# Changes to a minibinder against an Endozoicomonas DUF3168 protein

The target is a DUF3168 domain-containing protein from Endozoicomonas.

Target sequence: MLNPEQQLVSLLVGVLETVCNQVLLGHAASGIEQGLKPPAVLVQLESISELQQQGSRRKDQWLFNLSAVVPTNDQATYALLELSRTIRQALSNDKALSEHCRKLTFSETQFDIAPSQGQLSFADITLTLETVF

Starting binder sequence: HRSRAGRLSREERAERRLRRRVQGHLMHAALQELERQLAAEEAAAGEEGRREVRRRIARKKQRVYLLFLVYEYSVPPEQFQALLARVV

Co-folded model of the target and the binder:
Amino acid sequence: MLNPEQQLVSLLVGVLETVCNQVLLGHAASGIEQGLKPPAVLVQLESISELQQQGSRRKDQWLFNLSAVVPTNDQATYALLELSRTIRQALSNDKALSEHCRKLTFSETQFDIAPSQGQLSFADITLTLETVF
Amino acid sequence: HRSRAGRLSREERAERRLRRRVQGHLMHAALQELERQLAAEEAAAGEEGRREVRRRIARKKQRVYLLFLVYEYSVPPEQFQALLARVV
């Protein structure tokens, strides 16, 4: 049985899996060694910060990095813009996720377009959200 | 010669082992440089600035590990070093 925090992360990954066939949680060396098949989304939970105690529950702010990954080619910028937009829309609109958290904010997306075809290009999306568990 | 899906020649396996060792050293050097940057930038930062520096360096380390896992023996060492230099 998953605790509320684990359930939130599971829901986040599940929503991302609806828009991308390959979603990796954390440093997934075993998944990468089995072959990364872009497009992919890499999910990193970076921090949970307590905002306040609300009775027997805690109000926390969660910080994630979501790295959208595509193969580098002359369309990579467009592919990353499309994938990042699709990610933001899927997370913002998911009803199950909205029942477990609030105030989803996508504060910054940083792009890294590699110089050569056959390399990988990235969009790093910063996601914050709040929970009361 | 047998197919890549089946077997590699002895020479091909030896080249891959050497490339892996060299690129492993390049990856470790990149990680050491990121640790040096972390220490320097944390020392210069206030409390909130340290948090941002740690996040940025952690993301760079994750990228270095990813590049090593994807490219460790499929590109020449000088190309791999160039990929690492873009991150570090």
């Amino acid at each position: 049985m998953l605790n509320p925090e684990q359930q939130l992360v599971s829901l986040l990954v599940g929503v991302l899996e609806t828009v991308c066939n390959q979603v990796l949680l954390g440093h997934a060396a075993s998944g990468i060694e089995q072959g990364l098949k872009p497009p992919a989304v890499l999910v990193q939970l970076e921090s949970i910060s307590e905002l306040q105690q609300q009775g027997s529950r805690r109000k926390d702010q969660w910080l994630f990095n979501l790295s959208a990954v595509v193969p580098t080619n002359d369309q990579a910028t467009y592919a990353l813009l499309e994938l990042s937009r699709t990610i933001r829309q899927a997370l913002s609109n998911d009803k199950a996720l909205s029942e477990h958290c609030r105030k989803l904010t996508f504060s910054e997306t940083q792009f890294d377009i590699a110089p050569s075809q056959g390399q990988l290009s990235f969009a790093d999306i910063t996601l914050t959200l709040e929970t009361v568990f | 010669h047998r197919s890549r899906a089946g077997r590699l020649s002895r020479e091909e396996r030896a080249e891959r082992r050497l490339r892996r060792r060299v690129q492993g050293h390049l990856m470790h050097a990149a990680l050491q440089e990121l640790e040096r940057q972390l220490a320097a930038e944390e020392a210069a930062a206030g409390e909130e600035g340290r948090r941002e520096v740690r996040r940025r360096i952690a993301r760079k380390k994750q990228r270095v590990y990813l590049l090593f896992l994807v490219y460790e023996y499929s590109v020449p060492p000088e190309q791999f070093q160039a990929l690492l230099a873009r991150v570090v």

Every structure and effect reported here rests on computational prediction rather than measurement.

## Candidate 1: p.Gln62Arg and p.Tyr71His

Both changes lie in binder helix 2, where Gln62 grazes target Gln44, and Tyr71 rests on target Gln119 and hydrogen-bonds to the backbone of target Leu120. In predicted binding, the pair is a step backward, so the starting sequence remains the working design. No reliable bound structure emerges, and neither change can yet be blamed alone.

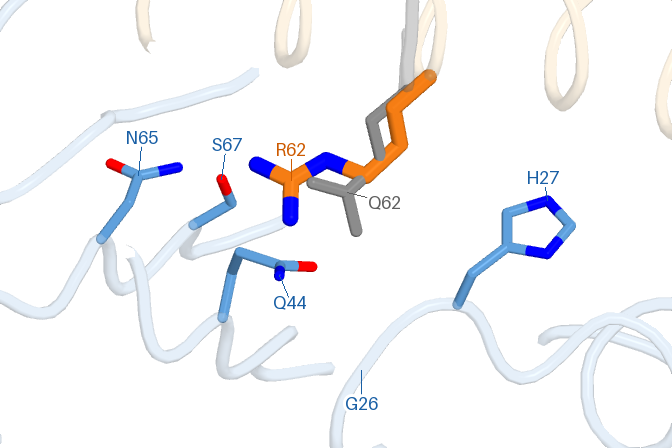
Binder p.Gln62Arg overlaid on the earlier pose, with the old side chain gray, the new one orange, and target residues including Gln44, Asn65 and Ser67 blue. Only one of the repeated predictions is pictured each time, with dashes for its possible hydrogen bonds; a bond that most other predictions lack is treated as absent in the text.

## Candidate 2: p.Arg55Gln and p.Leu66Phe

In helix 2, binder Arg55 touches target Leu63, while binder Leu66 sits against target Leu42 and Phe122. Upon these changes, the complex is predicted to form less readily, and both are dropped. The binder's placement is uncertain. Phenylalanine may crowd the hydrophobic patch, but losing the arginine could also matter.

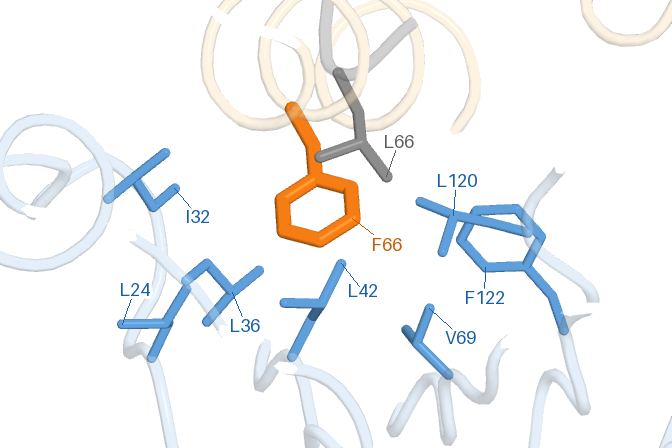
Binder p.Leu66Phe near target Leu42, Val69 and Phe122.

## Candidate 3: p.Tyr71Phe

This change removes the hydroxyl from binder Tyr71, which contacts target Gln119 and the Leu120 backbone. The variant shows poorer predicted binding and is set aside. Its contacts cannot be assigned, but the hydrogen bond plausibly helps hold the binder in its present arrangement.

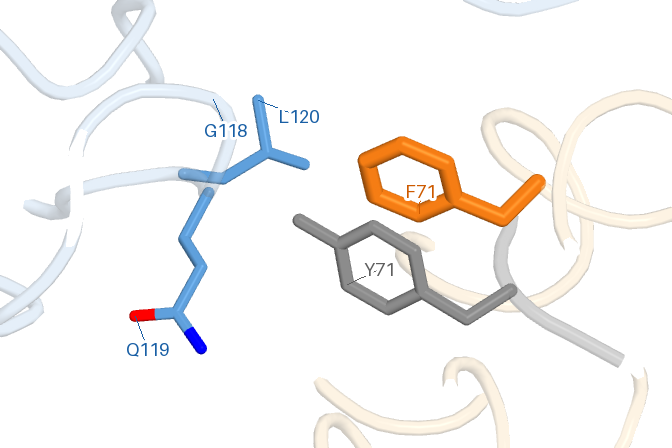
Binder p.Tyr71Phe beside target Gly118, Gln119 and Leu120.

## Candidate 4: p.Arg86Lys

Binder Arg86, in helix 3, forms a salt bridge with target Asp112, hydrogen-bonds to the target's Ile113 backbone and lies against its Ala114 and Pro115. Lysine is predicted to destabilize the complex and is not kept. Although no dependable pose results, the loss suggests that charge alone is insufficient: lysine lacks arginine's broad, flat end for packing and hydrogen bonding.

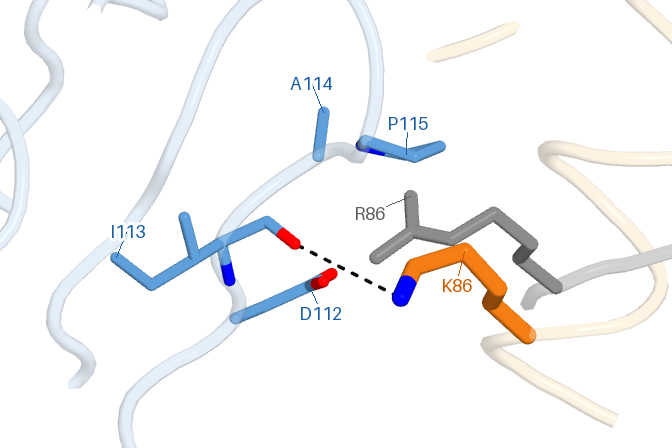
Binder p.Arg86Lys beside target Asp112 through Pro115.

## Candidate 5: p.Arg59Ala

From helix 2, binder Arg59 pairs with the target's acidic Glu46, touches its Asn65 and hydrogen-bonds to its Thr126. In terms of computed binding, alanine falls behind the working design, so arginine stays. The bound geometry is unresolved, but a methyl group is probably too short to reach these partners.

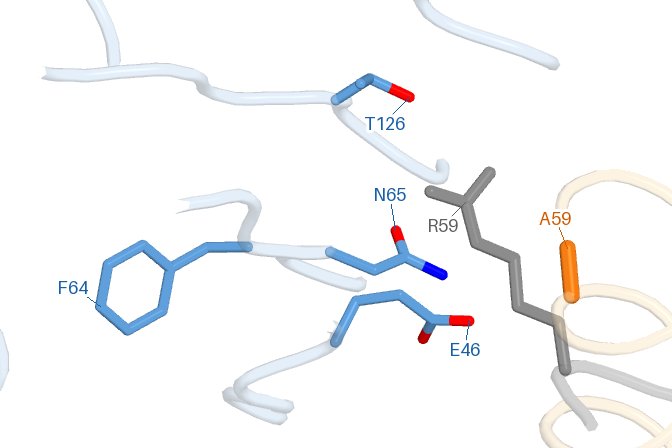
Binder p.Arg59Ala near target Glu46, Asn65 and Thr126.

## Candidate 6: p.Arg59Gln

Polar, neutral glutamine now replaces the same binder arginine that meets target Glu46, Asn65 and Thr126. Upon this change, the complex is expected to form less readily, and the working design stands. The model again finds no convincing placement. Both replacements suggest that this position benefits from arginine's reach, its charge, or both.

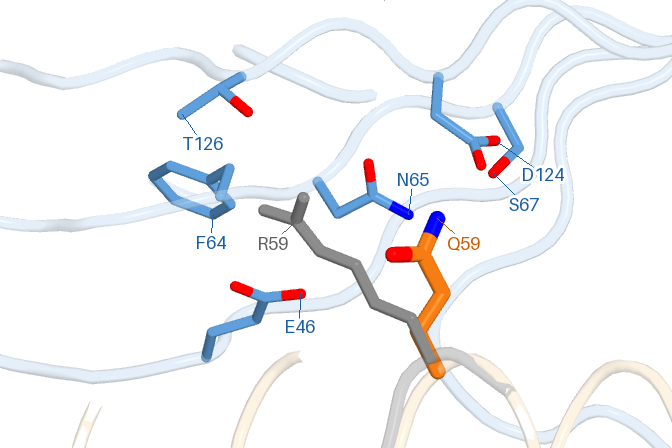
Binder p.Arg59Gln overlaid on the earlier pose, near target Glu46, Asn65 and Thr126.

## Candidate 7: p.Gln62Arg

Binder Gln62, which only brushes target Gln44, is now changed alone. The variant shows better predicted binding and becomes the working design.

Binder Arg62 lies along the target's Leu42, Gln44 and Asn65, hydrogen-bonds to its Ser67 and forms a salt bridge with its Asp124. A long, positive side chain apparently suits these strands because it can both cover their surface and reach the carboxylate. The pose also shifts: binder Arg59 trades target Glu46 and Asn65 for Gln110 and Asp124, and binder Tyr65 gains a hydrogen bond to the target's His27 backbone. The result implicates p.Tyr71His in the first candidate's loss.

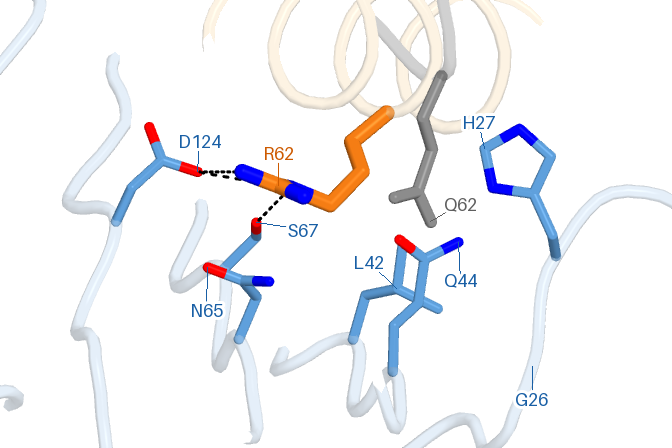
Binder p.Gln62Arg among target Leu42, Gln44, Asn65, Ser67 and Asp124.

## Candidate 8: p.Tyr71Glu

In the shifted pose, binder Tyr71 hydrogen-bonds to the backbone of target Gly118. Glutamate greatly destabilizes the modelled complex and is discarded. No trustworthy structure is available, but exchanging an aromatic ring for a negative charge near target Leu120 is likely to be costly.

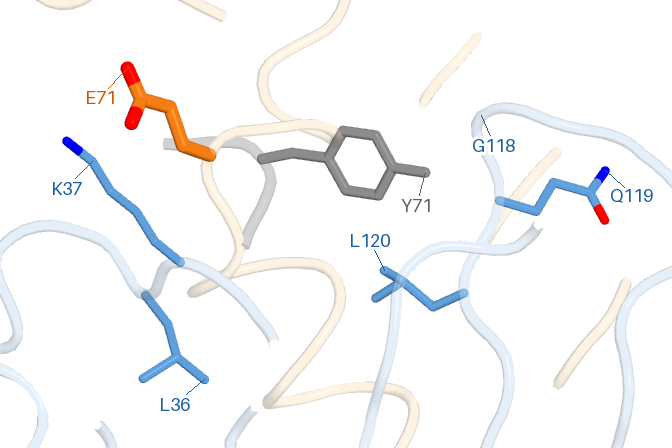
Binder p.Tyr71Glu overlaid on the earlier pose, near target Gly118, Gln119 and Leu120.

## Candidate 9: p.Leu67Ile

Binder Leu67, in helix 2, rests against target Leu120. In predicted binding, isoleucine improves on the working design and is carried forward. It contacts target Phe122 instead, while binder Arg59, Arg63 and Leu69 gain packing against target Gln110, Asp112 and Ile32, respectively. Branching nearer the backbone may let the helix settle more snugly while staying equally hydrophobic.

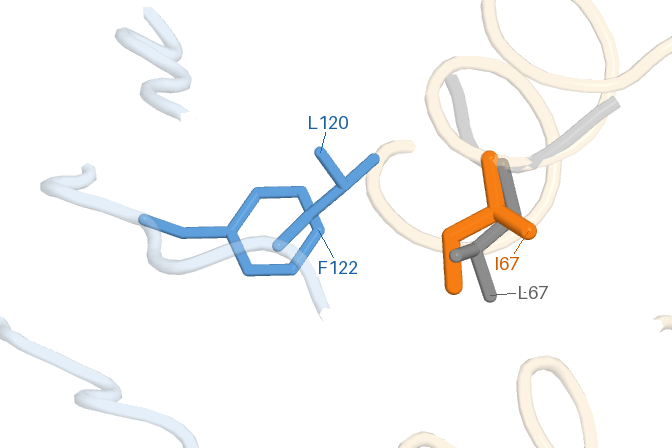
Binder p.Leu67Ile beside target Leu120 and Phe122.

## Candidate 10: p.Leu66Val and p.Leu69Val

Binder Leu66 touches target Leu42, Val69 and Phe122. One turn along, binder Leu69 touches target Ala29, Ile32 and Leu36, sharing a backbone hydrogen bond with the last. Upon shortening both, the complex is predicted to form less readily, so the leucines stay.

Binder Val66 keeps its partners, but binder Val69 retains only target Leu36, and binder Ile67 loses target Phe122. Sparser hydrophobic packing probably explains the decline, though the two changes are not separated.

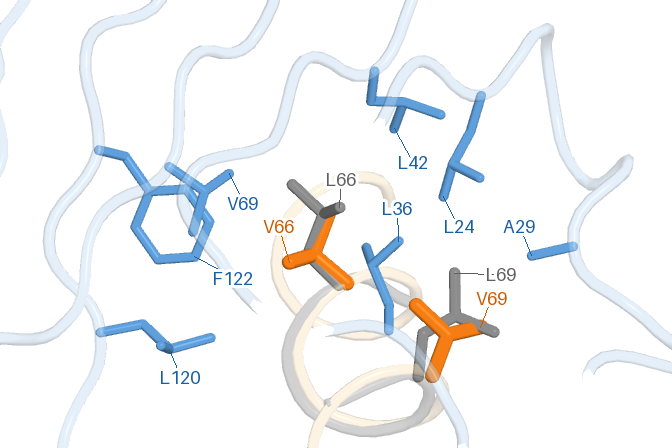
Binder p.Leu66Val and p.Leu69Val near target Ala29, Leu36, Leu42 and Phe122.

## Candidate 11: p.Arg62Gln and p.Arg63Tyr

Binder Arg62 and Arg63 both form salt bridges with target Asp124. Arg63 also pairs with the target's Asp112, hydrogen-bonds to its Gln110 and leans on its Phe122. The variant shows far poorer predicted binding and is rejected. It has no well-defined pose, plausibly because the acidic patch loses two positive partners at once.

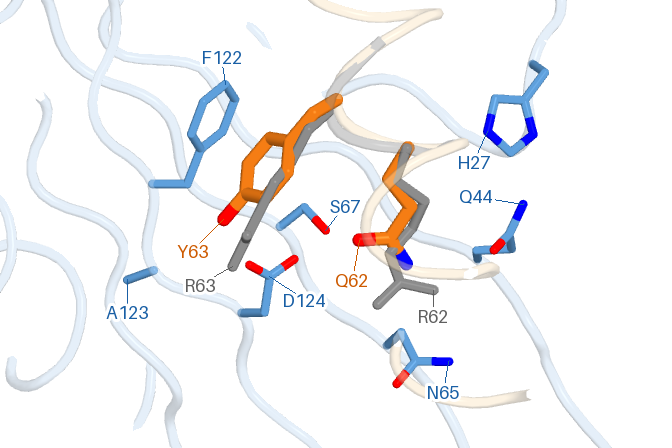
Binder p.Arg62Gln and p.Arg63Tyr overlaid on the earlier pose, near target Ser67, Phe122 and Asp124.

## Candidate 12: p.Leu66His

Binder Leu66 occupies the nonpolar patch formed by target Leu42, Val69 and Phe122. Histidine is predicted to destabilize the complex severely, and leucine is retained. The new contacts are uncertain, but a polar ring would probably shed water here without finding good hydrogen-bonding partners.

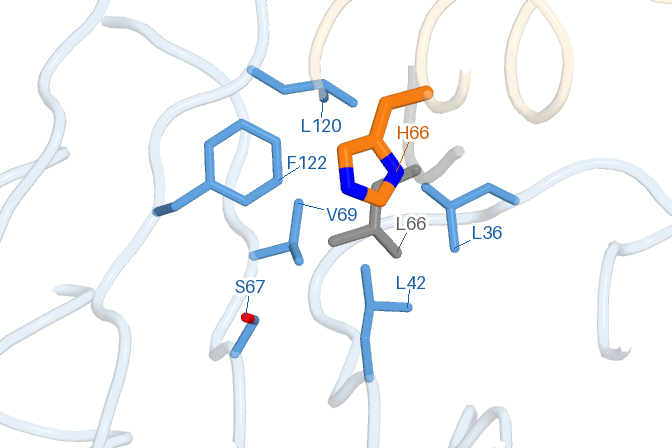
Binder p.Leu66His among target Leu42, Val69 and Phe122.

## Candidate 13: p.Arg63Val

Binder Arg63 spans target Asp112 and Asp124 and also contacts target Gln110 and Phe122. In terms of expected binding, valine is a large step backward and is not adopted. The binder cannot be placed with confidence. Short, uncharged valine can form neither salt bridge, which suggests that this arginine matters even with binder Arg62 present.

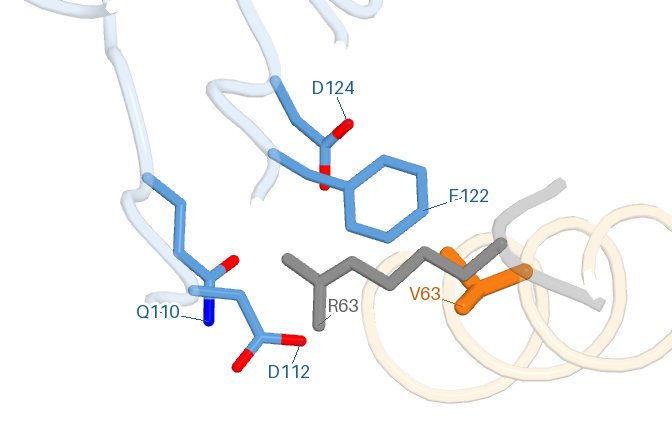
Binder p.Arg63Val near target Gln110, Asp112, Phe122 and Asp124.

## Candidate 14: p.Tyr73Lys

Binder Tyr73, in the loop after helix 2, skims target Glu33 and Gln34. Upon the change, the modelled complex forms about as readily, and the working design keeps tyrosine. Lysine hydrogen-bonds to the backbone of target Glu33, while binder Leu69 loses contact with target Ile32. These small differences may offset each other.

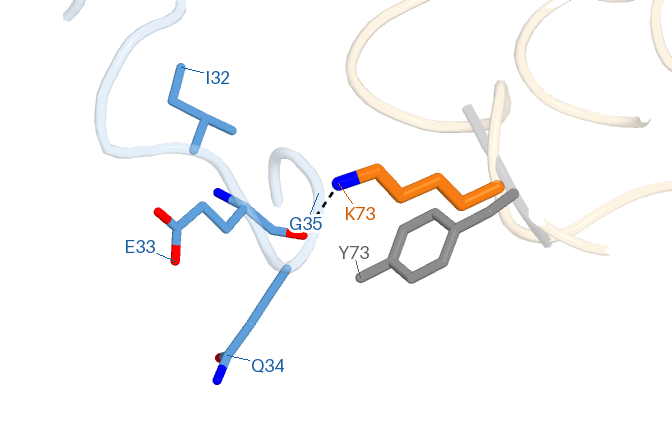
Binder p.Tyr73Lys beside target Ile32 through Gly35.

## Candidate 15: p.Tyr71Phe and p.Glu72Val

At the end of helix 2, binder Tyr71 hydrogen-bonds to the target's Gly118 backbone and rests on its Leu120. Binder Glu72 makes only glancing contact with target Ile32, Gln34 and Gly35. The variant shows better computed binding, and both changes enter the working design.

Binder Phe71 stays against target Leu120, while binder Val72 has no consistent partner. Elsewhere, binder Arg20 and Phe68 gain contact with target Ile32, and binder Arg16 hydrogen-bonds to the target's Glu33 backbone. Removing a negative charge may let binder helix 1 approach this acidic stretch. However, p.Tyr71Phe alone was unfavorable in the starting design, and neither change is isolated in the present one, so the credit belongs to the pair.

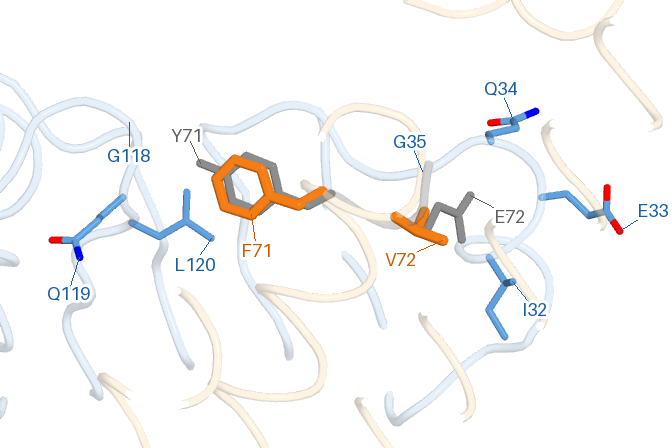
Binder p.Tyr71Phe and p.Glu72Val near target Ile32, Glu33, Gly118 and Leu120.

## Candidate 16: p.Arg62Gln

Binder Arg62 reaches across target Leu42, Gln44 and Asn65 to bond with target Ser67 and Asp124. Restoring glutamine strongly destabilizes the predicted complex, so arginine remains. Glutamine still touches target Leu42 and hydrogen-bonds to target Asn65 and Ser67, but the salt bridge disappears, the pose shifts and binder Ile67 leaves target Phe122. Neutral hydrogen bonds seem unable to replace the charge pair.

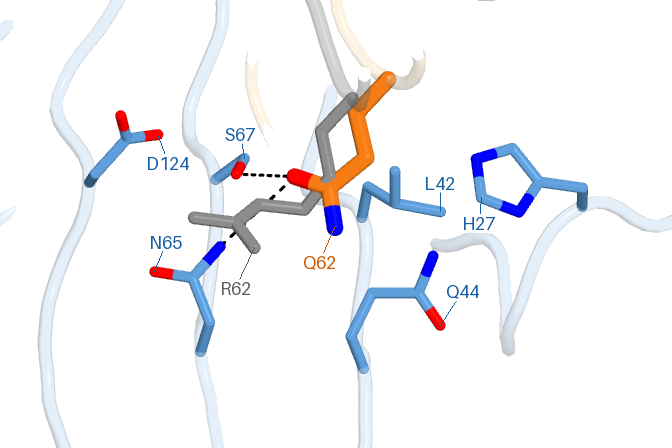
Binder p.Arg62Gln among target Leu42, Asn65, Ser67 and Asp124.

## Candidate 17: p.Arg86Tyr

Binder Arg86 now pairs with target Asp112 and touches target Ala114. In predicted binding, tyrosine is neither a gain nor a loss, and it is not carried forward. It hydrogen-bonds to target Asp112 and lies against the target's Asp112, Ala114 and Pro115. Set beside the lysine result, this suggests that a flat, hydrogen-bonding group matters more here than charge, although the two were tested in different backgrounds.

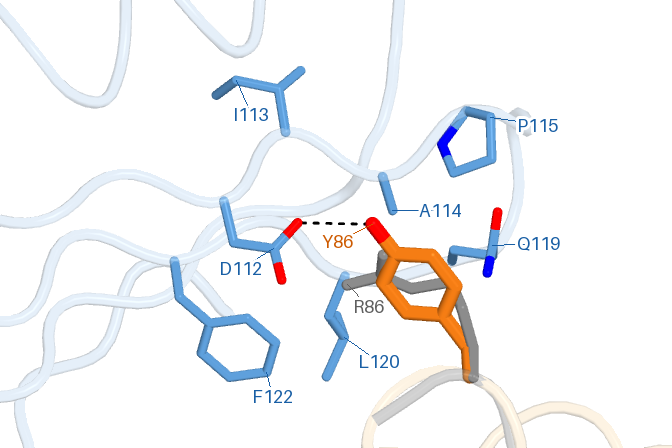
Binder p.Arg86Tyr beside target Asp112, Ala114 and Pro115.

## Candidate 18: p.Leu69Gln

Binder Leu69 nestles against target Gly31, Ile32 and Leu36, with a backbone hydrogen bond to the last. Upon the change, the complex is predicted to form far less readily, and leucine stays. The binder adopts a different pose, in which glutamine merely grazes target His27 and Gln44. A polar amide probably cannot replace leucine as a hydrophobic anchor.

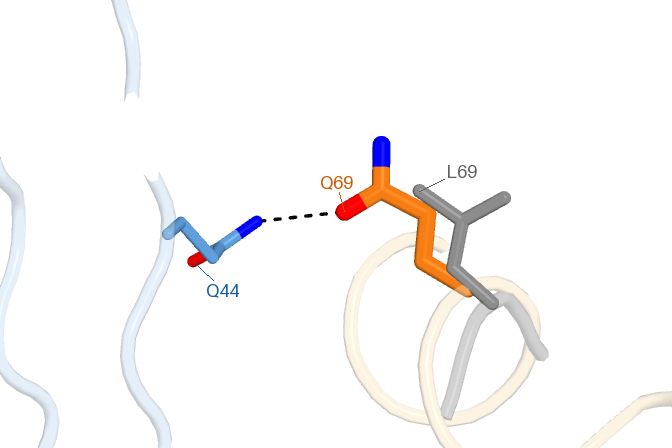
Binder p.Leu69Gln near target Gln44, with the earlier binder overlaid on the new pose.

## The resulting design and what the target favors

The best design overall is candidate 15, which carries p.Gln62Arg, p.Leu67Ile, p.Tyr71Phe and p.Glu72Val. Its predicted binding is far better than that of the starting sequence, and its interface is modelled with confidence.

Final binder sequence: HRSRAGRLSREERAERRLRRRVQGHLMHAALQELERQLAAEEAAAGEEGRREVRRRIARKKRRVYLIFLVFVYSVPPEQFQALLARVV

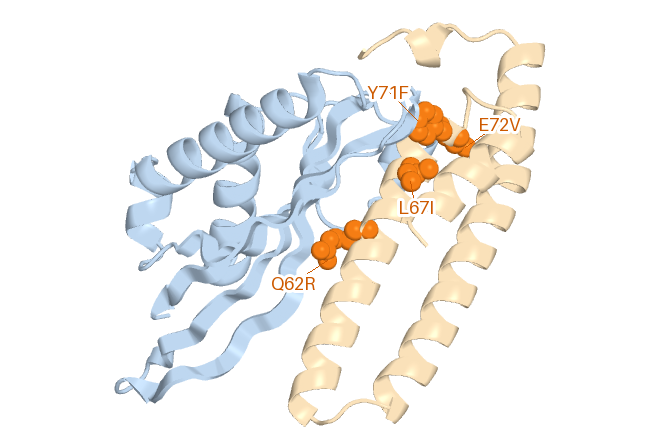
The whole final complex, with the target pale blue, the binder pale orange and the side chains that differ from the start as orange spheres.

The predictions favor an interface carried mainly by binder helix 2, with a charged section followed by a hydrophobic one. Arginines at binder positions 62 and 63 meet the acidic patch of target Asp112 and Asp124, supported by binder Arg59. Binder Leu66 and Ile67 cover the nonpolar surface around target Phe122, and binder Leu69 anchors against target Ile32 and Leu36.

Binder position 71 favors tyrosine or phenylalanine near target Leu120, with phenylalanine coming out ahead only alongside binder Val72 in the later design. Binder position 86 accepts arginine or tyrosine, and position 73 tyrosine or lysine. The predictions argue against shortening or neutralizing the binder's three central arginines, trimming both leucines at 66 and 69, making either of them polar, or placing glutamate or histidine at 71 or lysine at 86.